Q: How does a binder grip a surface crowded with carboxylates, which are costly to strip of water, with hydrophobic side chains and exposed backbone in between? That is the problem posed by this site on an ASCH domain-containing protein from Treponema sp.

The target sequence is MTSDEYWQKFLKETGKDPGLKYHGEFQFGLGEEHDKSLSSLVLSGAKTAVTSSLYAFQIDMESVPKKGNYYILTDDKDSPLCVIHEINVTIMAFKDVTWEYARKEGEDQNIEQWRENHIEFFKDEAELMGYDFSEDMPVVFEEFEVVYK

The starting design, a 94-residue minibinder, is GMEKLIKKLPPEDAEELREVLEDIGKDVEKLIEEGASPKEILNKARAQLANFFADLLDNKDLSRGQKIAMIEIYSGVAKEMRRRIAYMKYFLRR

A model of the two together, with the target as the first chain:
């Protein structure tokens, strides 16, 4: 089933406005095993947020998601898994991400673990993409909910 | 995503690209385990991917428009591959 077909099914089954549009597809893009792991957290409701580098959006020339946007989460084969609705999007410095934010990602046990893991990830990404990581680096914190499976 | 990009190629070329990407993935995992830097890993992976697309461009009688489309597919696959390298290292560490 294509994302467009899945979107039409969502609109019909939930009684949404037939003219409502989704804003794109979202995929972790990590291969079957890792995509299944993260997608399971989203589908179960354990993961309701994600933190990304603003620099990565800028370098890849991608639009930052906005509050109220809809996305279709797909697996590594581009098959639809669920409809995601963006509840809020906050740009803040990496150092300002507290446990109140980080715990919503559902991946870590505490703020120290979240920070250690994300510093290492962002340093690797920075090297790969050609930006500089710092504690003052702007991050995009997206909060979302699953509204259809 | 990656599969949509691969499917833009003729079926036989798409299948060959899947095999190349699988081989790149194995090499990346090995390099991560050996402690290679992110840039070293990316350079190795890019070389293998570039060789595949260079062979396609050399061995086909392509129009200008077909060459542009092929380069766009290459660029998209390369971007997805770069993205995967950071995450593979992240998940192997956890």
């Amino acid at each position: 089933m294509t994302s467009d077909e899945y979107w039409q099914k969502f609109l019909k089954e939930t009684g949404k406005d037939p003219g409502l549009k989704y804003h794109g597809e979202f995929q972790f893009g990590l291969g079957e095993e890792h995509d299944k792991s993260l997608s399971s957290l989203v589908l179960s409701g354990a993961k309701t947020a994600v933190t990304s580098s603003l620099y990565a959006f800028q370098i890849d020339m991608e639009s930052v998601p906005k509050k109220g946007n809809y996305y279709i989460l797909t697996d590594d084969k581009d098959s639809p898994l669920c409809v995601i609705h963006e509840i809020n999007v906050t740009i803040m410095a990496f150092k300002d991400v507290t446990w109140e934010y980080a715990r919503k990602e559902g991946e870590d046990q505490n703020i120290e673990q979240w920070r250690e893991n994300h510093i290492e990830f962002f340093k690797d990404e920075a090297e790969l993409m050609g930006y500089d990581f710092s504690e003052d680096m702007p991050v995009v914190f997206e909060e979302f909910e699953v509204v259809y499976k | 995503g990656m599969e949509k990009l691969i499917k833009k190629l003729p079926p036989e070329d798409a299948e060959e690209l899947r095999e190349v990407l699988e081989d790149i993935g194995k090499d990346v995992e090995k390099l991560i385990e050996e402690g290679a830097s992110p840039k070293e890993i990316l350079n190795k992976a890019r070389a293998q991917l570039a060789n595949f697309f260079a062979d396609l461009l050399d061995n086909k009688d392509l129009s200008r428009g077909q060459k542009i489309a092929m380069i766009e597919i290459y660029s998209g696959v390369a971007k997805e591959m770069r993205r995967r390298i950071a995450y593979m290292k992240y998940f192997l560490r956890r």

A: All the structures and binding outcomes here come from prediction, not measurement. Edited residues belong to the binder, and their partners to the target. Each mutant is built on the running best and compared with it.

Q: Lys79, in the binder's fourth helix, lies against Asp60 and forms a salt bridge with Glu62. Does K79Y reduce predicted affinity?

A: Yes, predicted affinity falls sharply. The mutant cannot be placed reliably, so its contacts are unknown. Tyrosine probably suits this acidic spot poorly because it lacks lysine's charge.

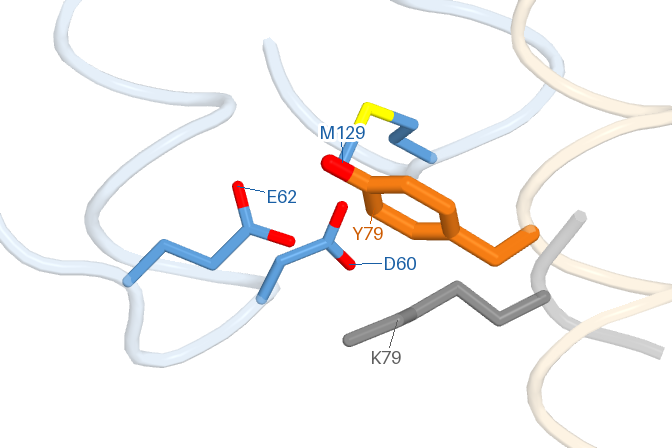
K79Y is overlaid on the earlier pose near Asp60, Glu62 and Met129, with the old side chain gray, the new one orange and target residues blue. Only one of the repeated predictions is pictured each time, with dashes for its possible hydrogen bonds; a bond that most other predictions lack is treated as absent in the text.

Q: Met70, in the same helix, makes no lasting contact with the target. Before I order M70V, is it predicted to hurt binding?

A: Yes, predicted binding suffers. Val70 makes no lasting contact either, so the interface offers no explanation. A β-branched residue may fit the helix less well.

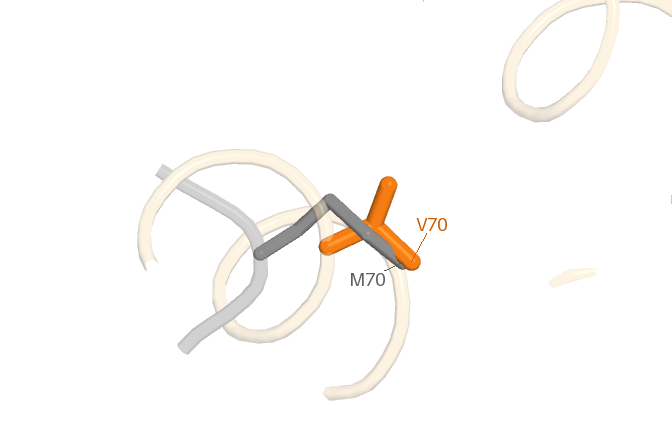
M70V is shown with no target residue near enough to draw.

Q: Met2 grazes Gln27, and Pro38 rests on Asp124, Glu127 and Leu128. Arg84 hydrogen-bonds to the Gly29 backbone, and Lys89 pairs with Asp124. Is weaker binding expected from M2L, P38D, R84Y and K89A together?

A: Yes, much weaker binding is predicted, and no dependable pose emerges. Adding a carboxylate while removing two positive charges plausibly works against an acidic site, though no single edit can be blamed.

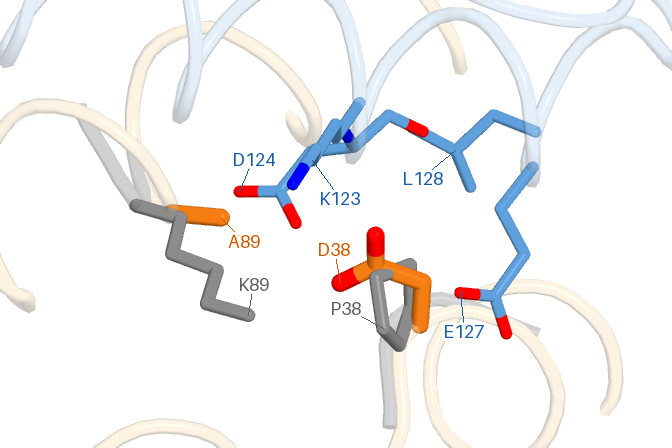
P38D and K89A are overlaid on the earlier pose near Asp124, Glu127 and Leu128.

Q: Tyr90, late in the fourth helix, hydrogen-bonds to Glu107 and leans on Asn117 and Phe121. How does Y90L change predicted binding?

A: It erodes predicted binding. Leu90 touches Asn117 and Glu120 but loses Glu107 and Phe121, and the binder's Arg94 lets go of the Glu107 backbone. A new salt bridge from the binder's Arg83 to Glu125 does not compensate. This pocket seems to prefer a ring.

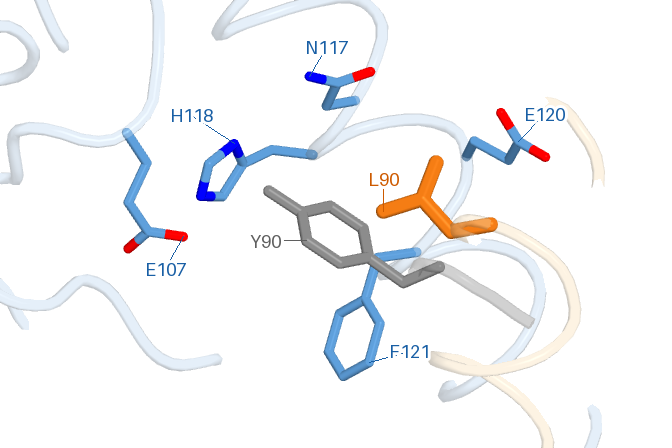
Y90L is shown with Glu107, Asn117, Glu120 and Phe121.

Q: Pro38, in the third helix, sits against Asp124, Glu127 and Leu128, while Arg83 hydrogen-bonds to the backbone of Gln27 and Phe28. Do P38W and R83Q reduce computed affinity?

A: Yes, predicted affinity drops steeply, and the binder's placement is uncertain. Tryptophan may be too bulky, or glutamine may lack arginine's reach and charge; this mutant cannot separate the two.

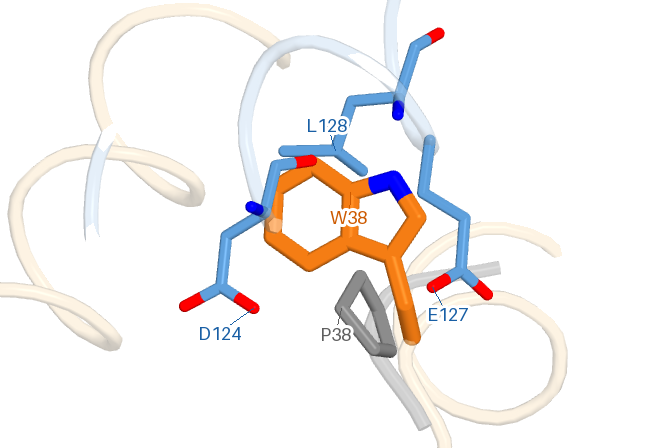
P38W is overlaid on the earlier pose beside Asp124, Glu127 and Leu128.

Q: In the fourth helix, Tyr87 touches Leu30 and Phe121, and Phe91 touches Leu30, His34 and Leu38. Before I order Y87W with F91M, are they expected to hurt binding?

A: No, they are predicted to help, and this mutant becomes the running best. Trp87 spans Gly29, Leu38 and Phe121, while Met91 keeps only Leu38. The binder's Lys79 also gains a hydrogen bond to the Asp60 backbone. The larger ring may fill the hydrophobic patch better with a flexible neighbor making room, but the credit is shared.

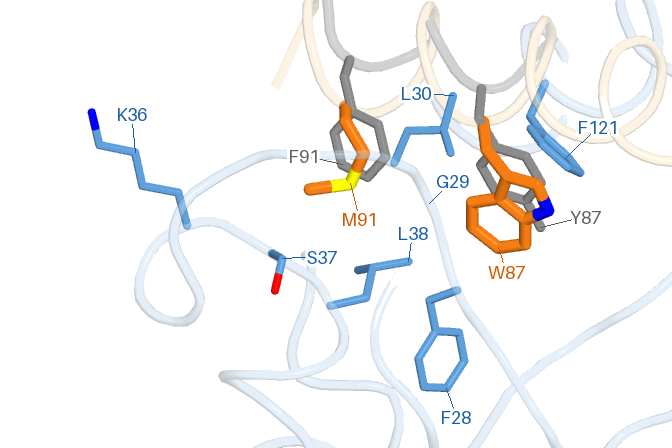
Y87W and F91M are shown with Gly29, Leu30, Leu38 and Phe121.

Q: Tyr90 now contacts Asn117, His118 and Phe121 and still hydrogen-bonds to Glu107. Is the Y90F mutant expected to bind less well than the running best?

A: Yes, far weaker binding is predicted. Phe90 keeps the other contacts but loses Glu107. Since only the hydroxyl is removed, its hydrogen bond appears important in this background.

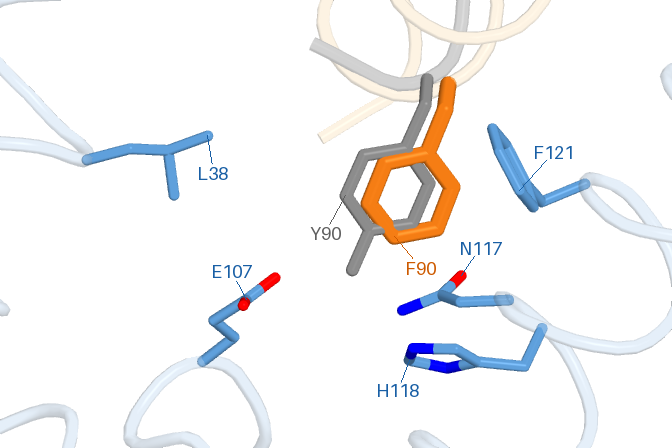
Y90F is shown with Glu107, Asn117, His118 and Phe121.

Q: Arg82, in the fourth helix, pairs with Asp60 and lies along Leu128 and Met129. Tyr90 retains its pocket beside Glu107. What do R82H and Y90L do to modelled binding?

A: They erode predicted binding severely, leaving no trustworthy pose. Leucine has already fared poorly at 90, and histidine, short and mostly neutral, probably cannot replace arginine's salt bridge.

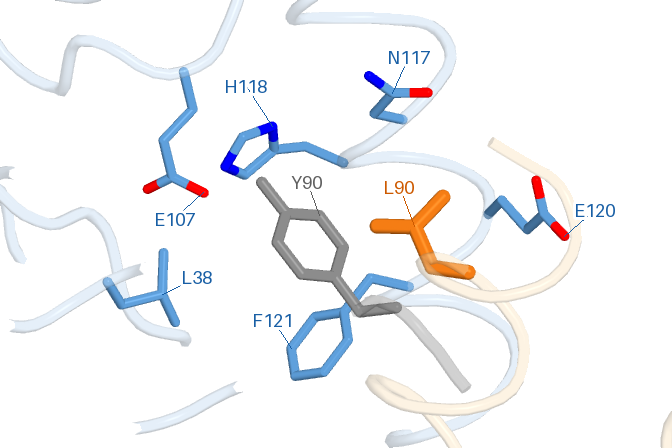
Y90L is shown with Leu38, Glu107, Asn117, His118 and Phe121.

Q: Ala86 sits against Phe121 and Glu125. The terminal Arg94 bonds to the Glu107 backbone and pairs with Asp108. Do A86Y and R94H reduce predicted affinity?

A: Yes, predicted affinity decreases greatly, and the binder finds no convincing position. Tyrosine could crowd the target's helix, and histidine could forfeit the salt bridge. Either might be responsible.

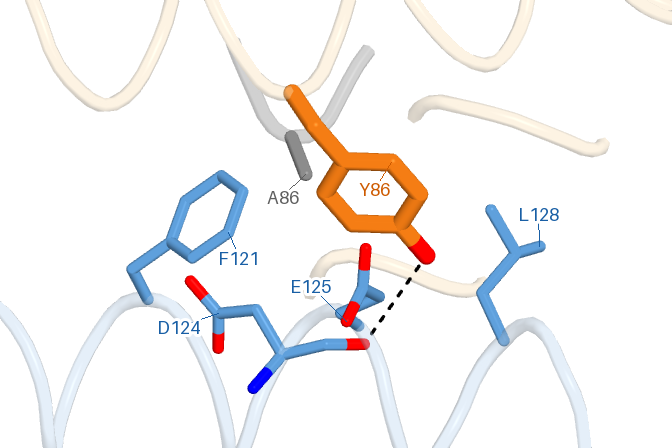
A86Y is shown with Phe121, Asp124, Glu125 and Leu128.

Q: Glu3, in the first helix, touches Lys77 and Asp78, bonding to the latter through its backbone. Arg84 now hydrogen-bonds to Gln27 and touches Leu30. Before I order E3K with R84E, are they expected to hurt binding?

A: Yes, predicted binding suffers. Lys3 pairs with Asp78 and bonds to the Asp76 backbone, but Glu84 keeps only Leu30. The binder's Lys4 loses its salt bridge to Glu25, and its Glu80 ends up near Asp60 and Glu62. Those losses and that likely repulsion seem to outweigh the gains.

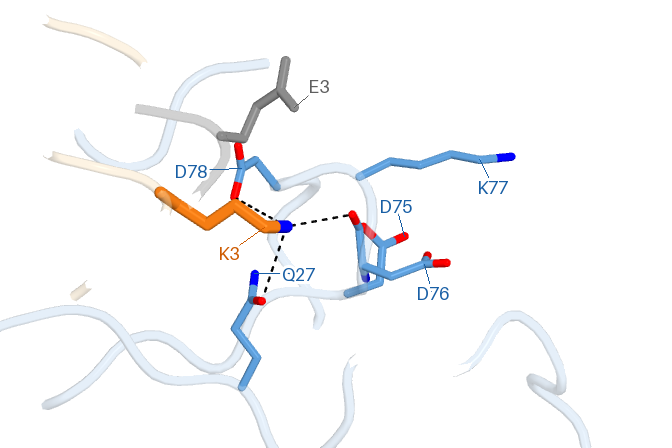
E3K is shown with Gln27, Asp76, Lys77 and Asp78.

Q: Met2 brushes Asp78, and Leu5 has no stable partner. Arg84 contacts Gln27 and Leu30, and Trp87 covers Gly29, Leu38 and Phe121. Is weaker binding predicted for M2I, L5I, R84E and W87R together?

A: Yes, much weaker binding is expected. Neither isoleucine holds a contact, Glu84 again loses Gln27, and Arg87 retains only Phe121. Losing the ring over the hydrophobic patch is a plausible contributor, though it is not isolated.

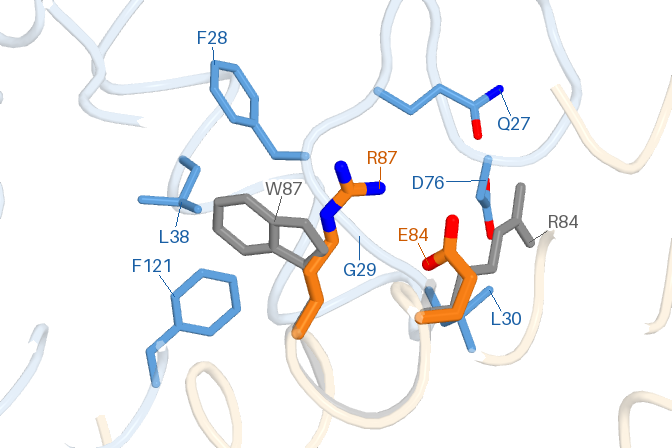
W87R and R84E are shown with Gln27, Gly29, Leu30, Leu38 and Phe121.

Q: Glu3 sits by Lys77 and Asp78, while Lys79, Arg84 and Tyr90 hydrogen-bond to Asp60, Gln27 and Glu107 respectively. How do E3R, K79D, R84K and Y90R change computed binding?

A: They erode predicted binding heavily, and no pose is credible enough to read contacts from. Asp79 would face the carboxylates of Asp60 and Glu62, and position 90 loses its ring, so there are several possible causes.

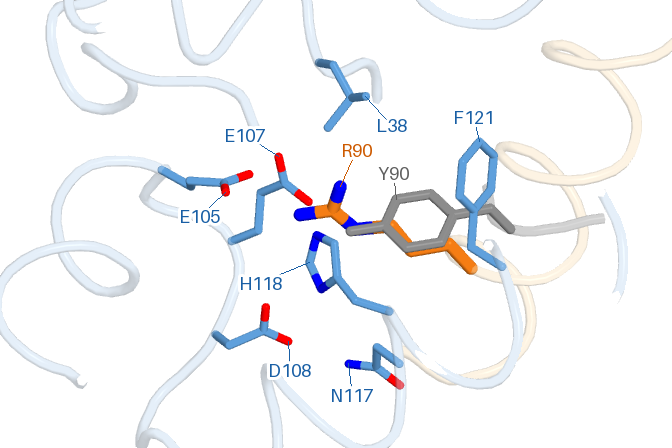
Y90R is overlaid on the earlier pose near Glu107, Asn117, His118 and Phe121.

Q: Leu42, in the third helix, touches Leu128, and Lys79 bonds to the Asp60 backbone. Do L42Q and K79R reduce modelled affinity?

A: Yes, predicted affinity falls a long way. Gln42 still touches Leu128, but Arg79 only skims Asp60, and the binder's Lys39 loses its backbone bond to Glu127. Positive charge alone may not suffice at 79, although both edits remain suspects.

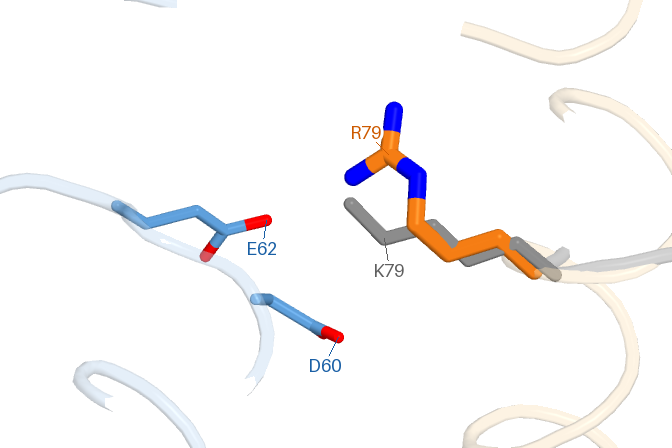
K79R is shown with Asp60 and Glu62.

Q: Leu42 touches Leu128, Lys89 pairs with Asp124, Tyr90 bonds to Glu107, and Met91 touches Leu38. Before I order L42Q, K89L, Y90F and M91E together, are they expected to hurt binding?

A: No, they are predicted to help, and all four enter the running best. Gln42 hydrogen-bonds to the Leu128 backbone, Leu89 rests on Asp124 without the salt bridge, and Phe90 adds Leu38 to the pocket's contacts. Glu91 bonds to the backbone of Gly29, Leu30 and Leu38, presumably accepting from their amide groups. The binder's Met88 and Leu92 also reach Gly29 and Leu30. This new grip may offset the missing hydroxyl that proves so costly when Y90F comes alone, but no edit earns sole credit.

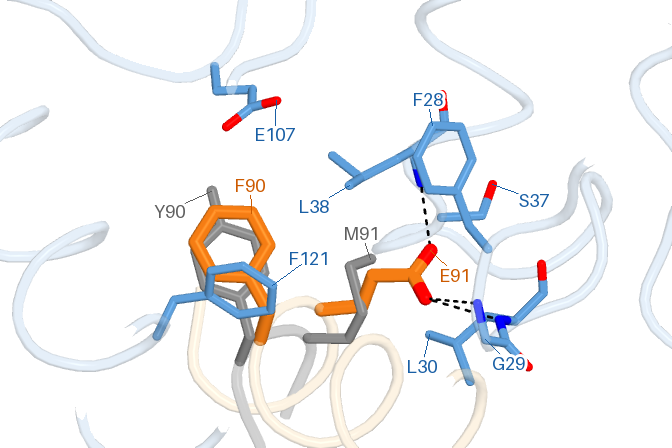
Y90F and M91E are shown with Gly29, Leu30, Leu38, Glu107 and Phe121.

Q: Phe90 nestles among Leu38, Glu107, Asn117, His118 and Phe121. Is the F90R mutant expected to bind less well than the running best?

A: Yes, weaker binding is predicted. Arg90 forms a salt bridge with Glu107 and keeps Phe121 but gives up the rest, and the binder's Glu91 loses its bond to Gly29. Filling the pocket apparently matters more than pairing the charge.

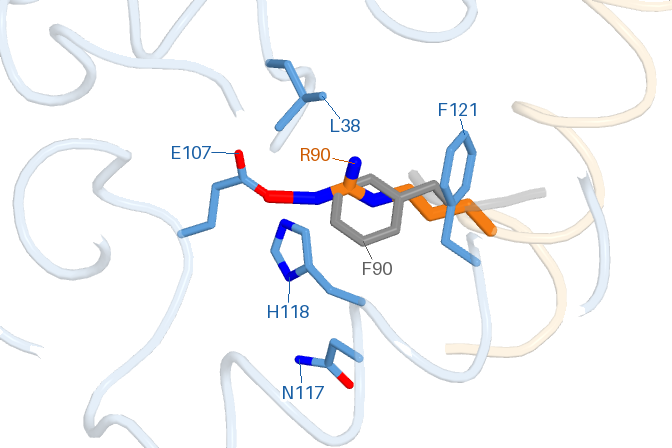
F90R is shown with Leu38, Glu107, Asn117, His118 and Phe121.

Q: Arg93, at the end of the fourth helix, forms salt bridges with Glu120 and Asp124. What does R93K do to predicted binding?

A: It boosts predicted binding and joins the running best. Lys93 keeps both salt bridges and also lies against Glu120, while the binder's distant Lys4 gains a salt bridge with Asp4. Lysine may fit more snugly, though such small contact changes explain little.

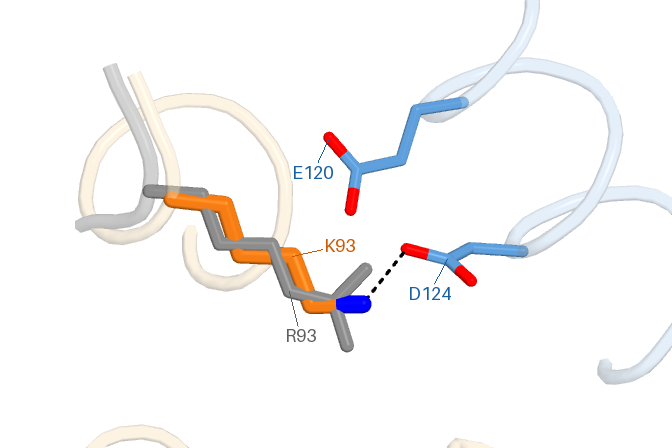
R93K is shown with Glu120 and Asp124.

Q: Which design is best overall?

A: That last mutant, which carries L42Q, Y87W, K89L, Y90F, F91E and R93K relative to the start. It is predicted to bind far better than the starting design, with a confidently modelled interface.

Its sequence is GMEKLIKKLPPEDAEELREVLEDIGKDVEKLIEEGASPKEIQNKARAQLANFFADLLDNKDLSRGQKIAMIEIYSGVAKEMRRRIAWMLFELKR

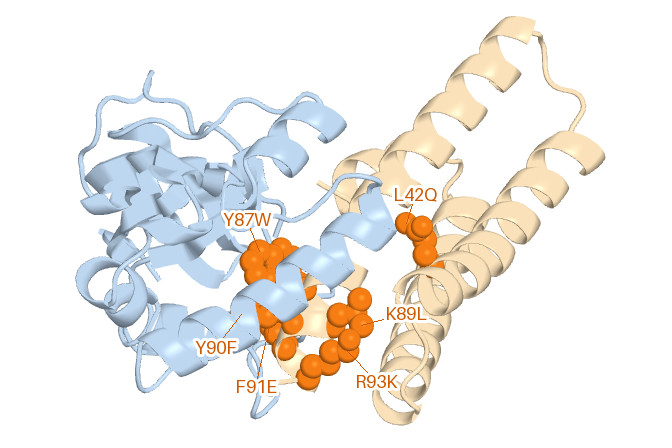
The final complex shows the target in pale blue, the binder in pale orange and the side chains that differ from the start as orange spheres.

Q: What does this target want from a binder?

A: The predictions favor an interface carried by the fourth helix, with aromatic rings at binder positions 87 and 90 against the target's Leu38 and Phe121. Tryptophan suits 87. At 90, tyrosine is preferred in the earlier background, while phenylalanine works in the combination that includes Glu91, whose carboxylate meets backbone at Gly29, Leu30 and Leu38.

Around that core, they favor positive side chains facing the target's acids: the binder's Lys79, Arg82 and Arg83 at Asp60 and Glu62, Arg84 at Asp76, Lys93 at Glu120 and Asp124, and Arg94 at Asp108. From the third helix, compact Pro38 and hydrogen-bonding Gln42 meet the target's Leu128.

They disfavor leucine or arginine at 90, tyrosine at 79 and valine at 70. Evidence from combined edits also cautions against other replacements of Lys79, acids at 38 or 84, bulk at 38 or 86, and arginine at 87.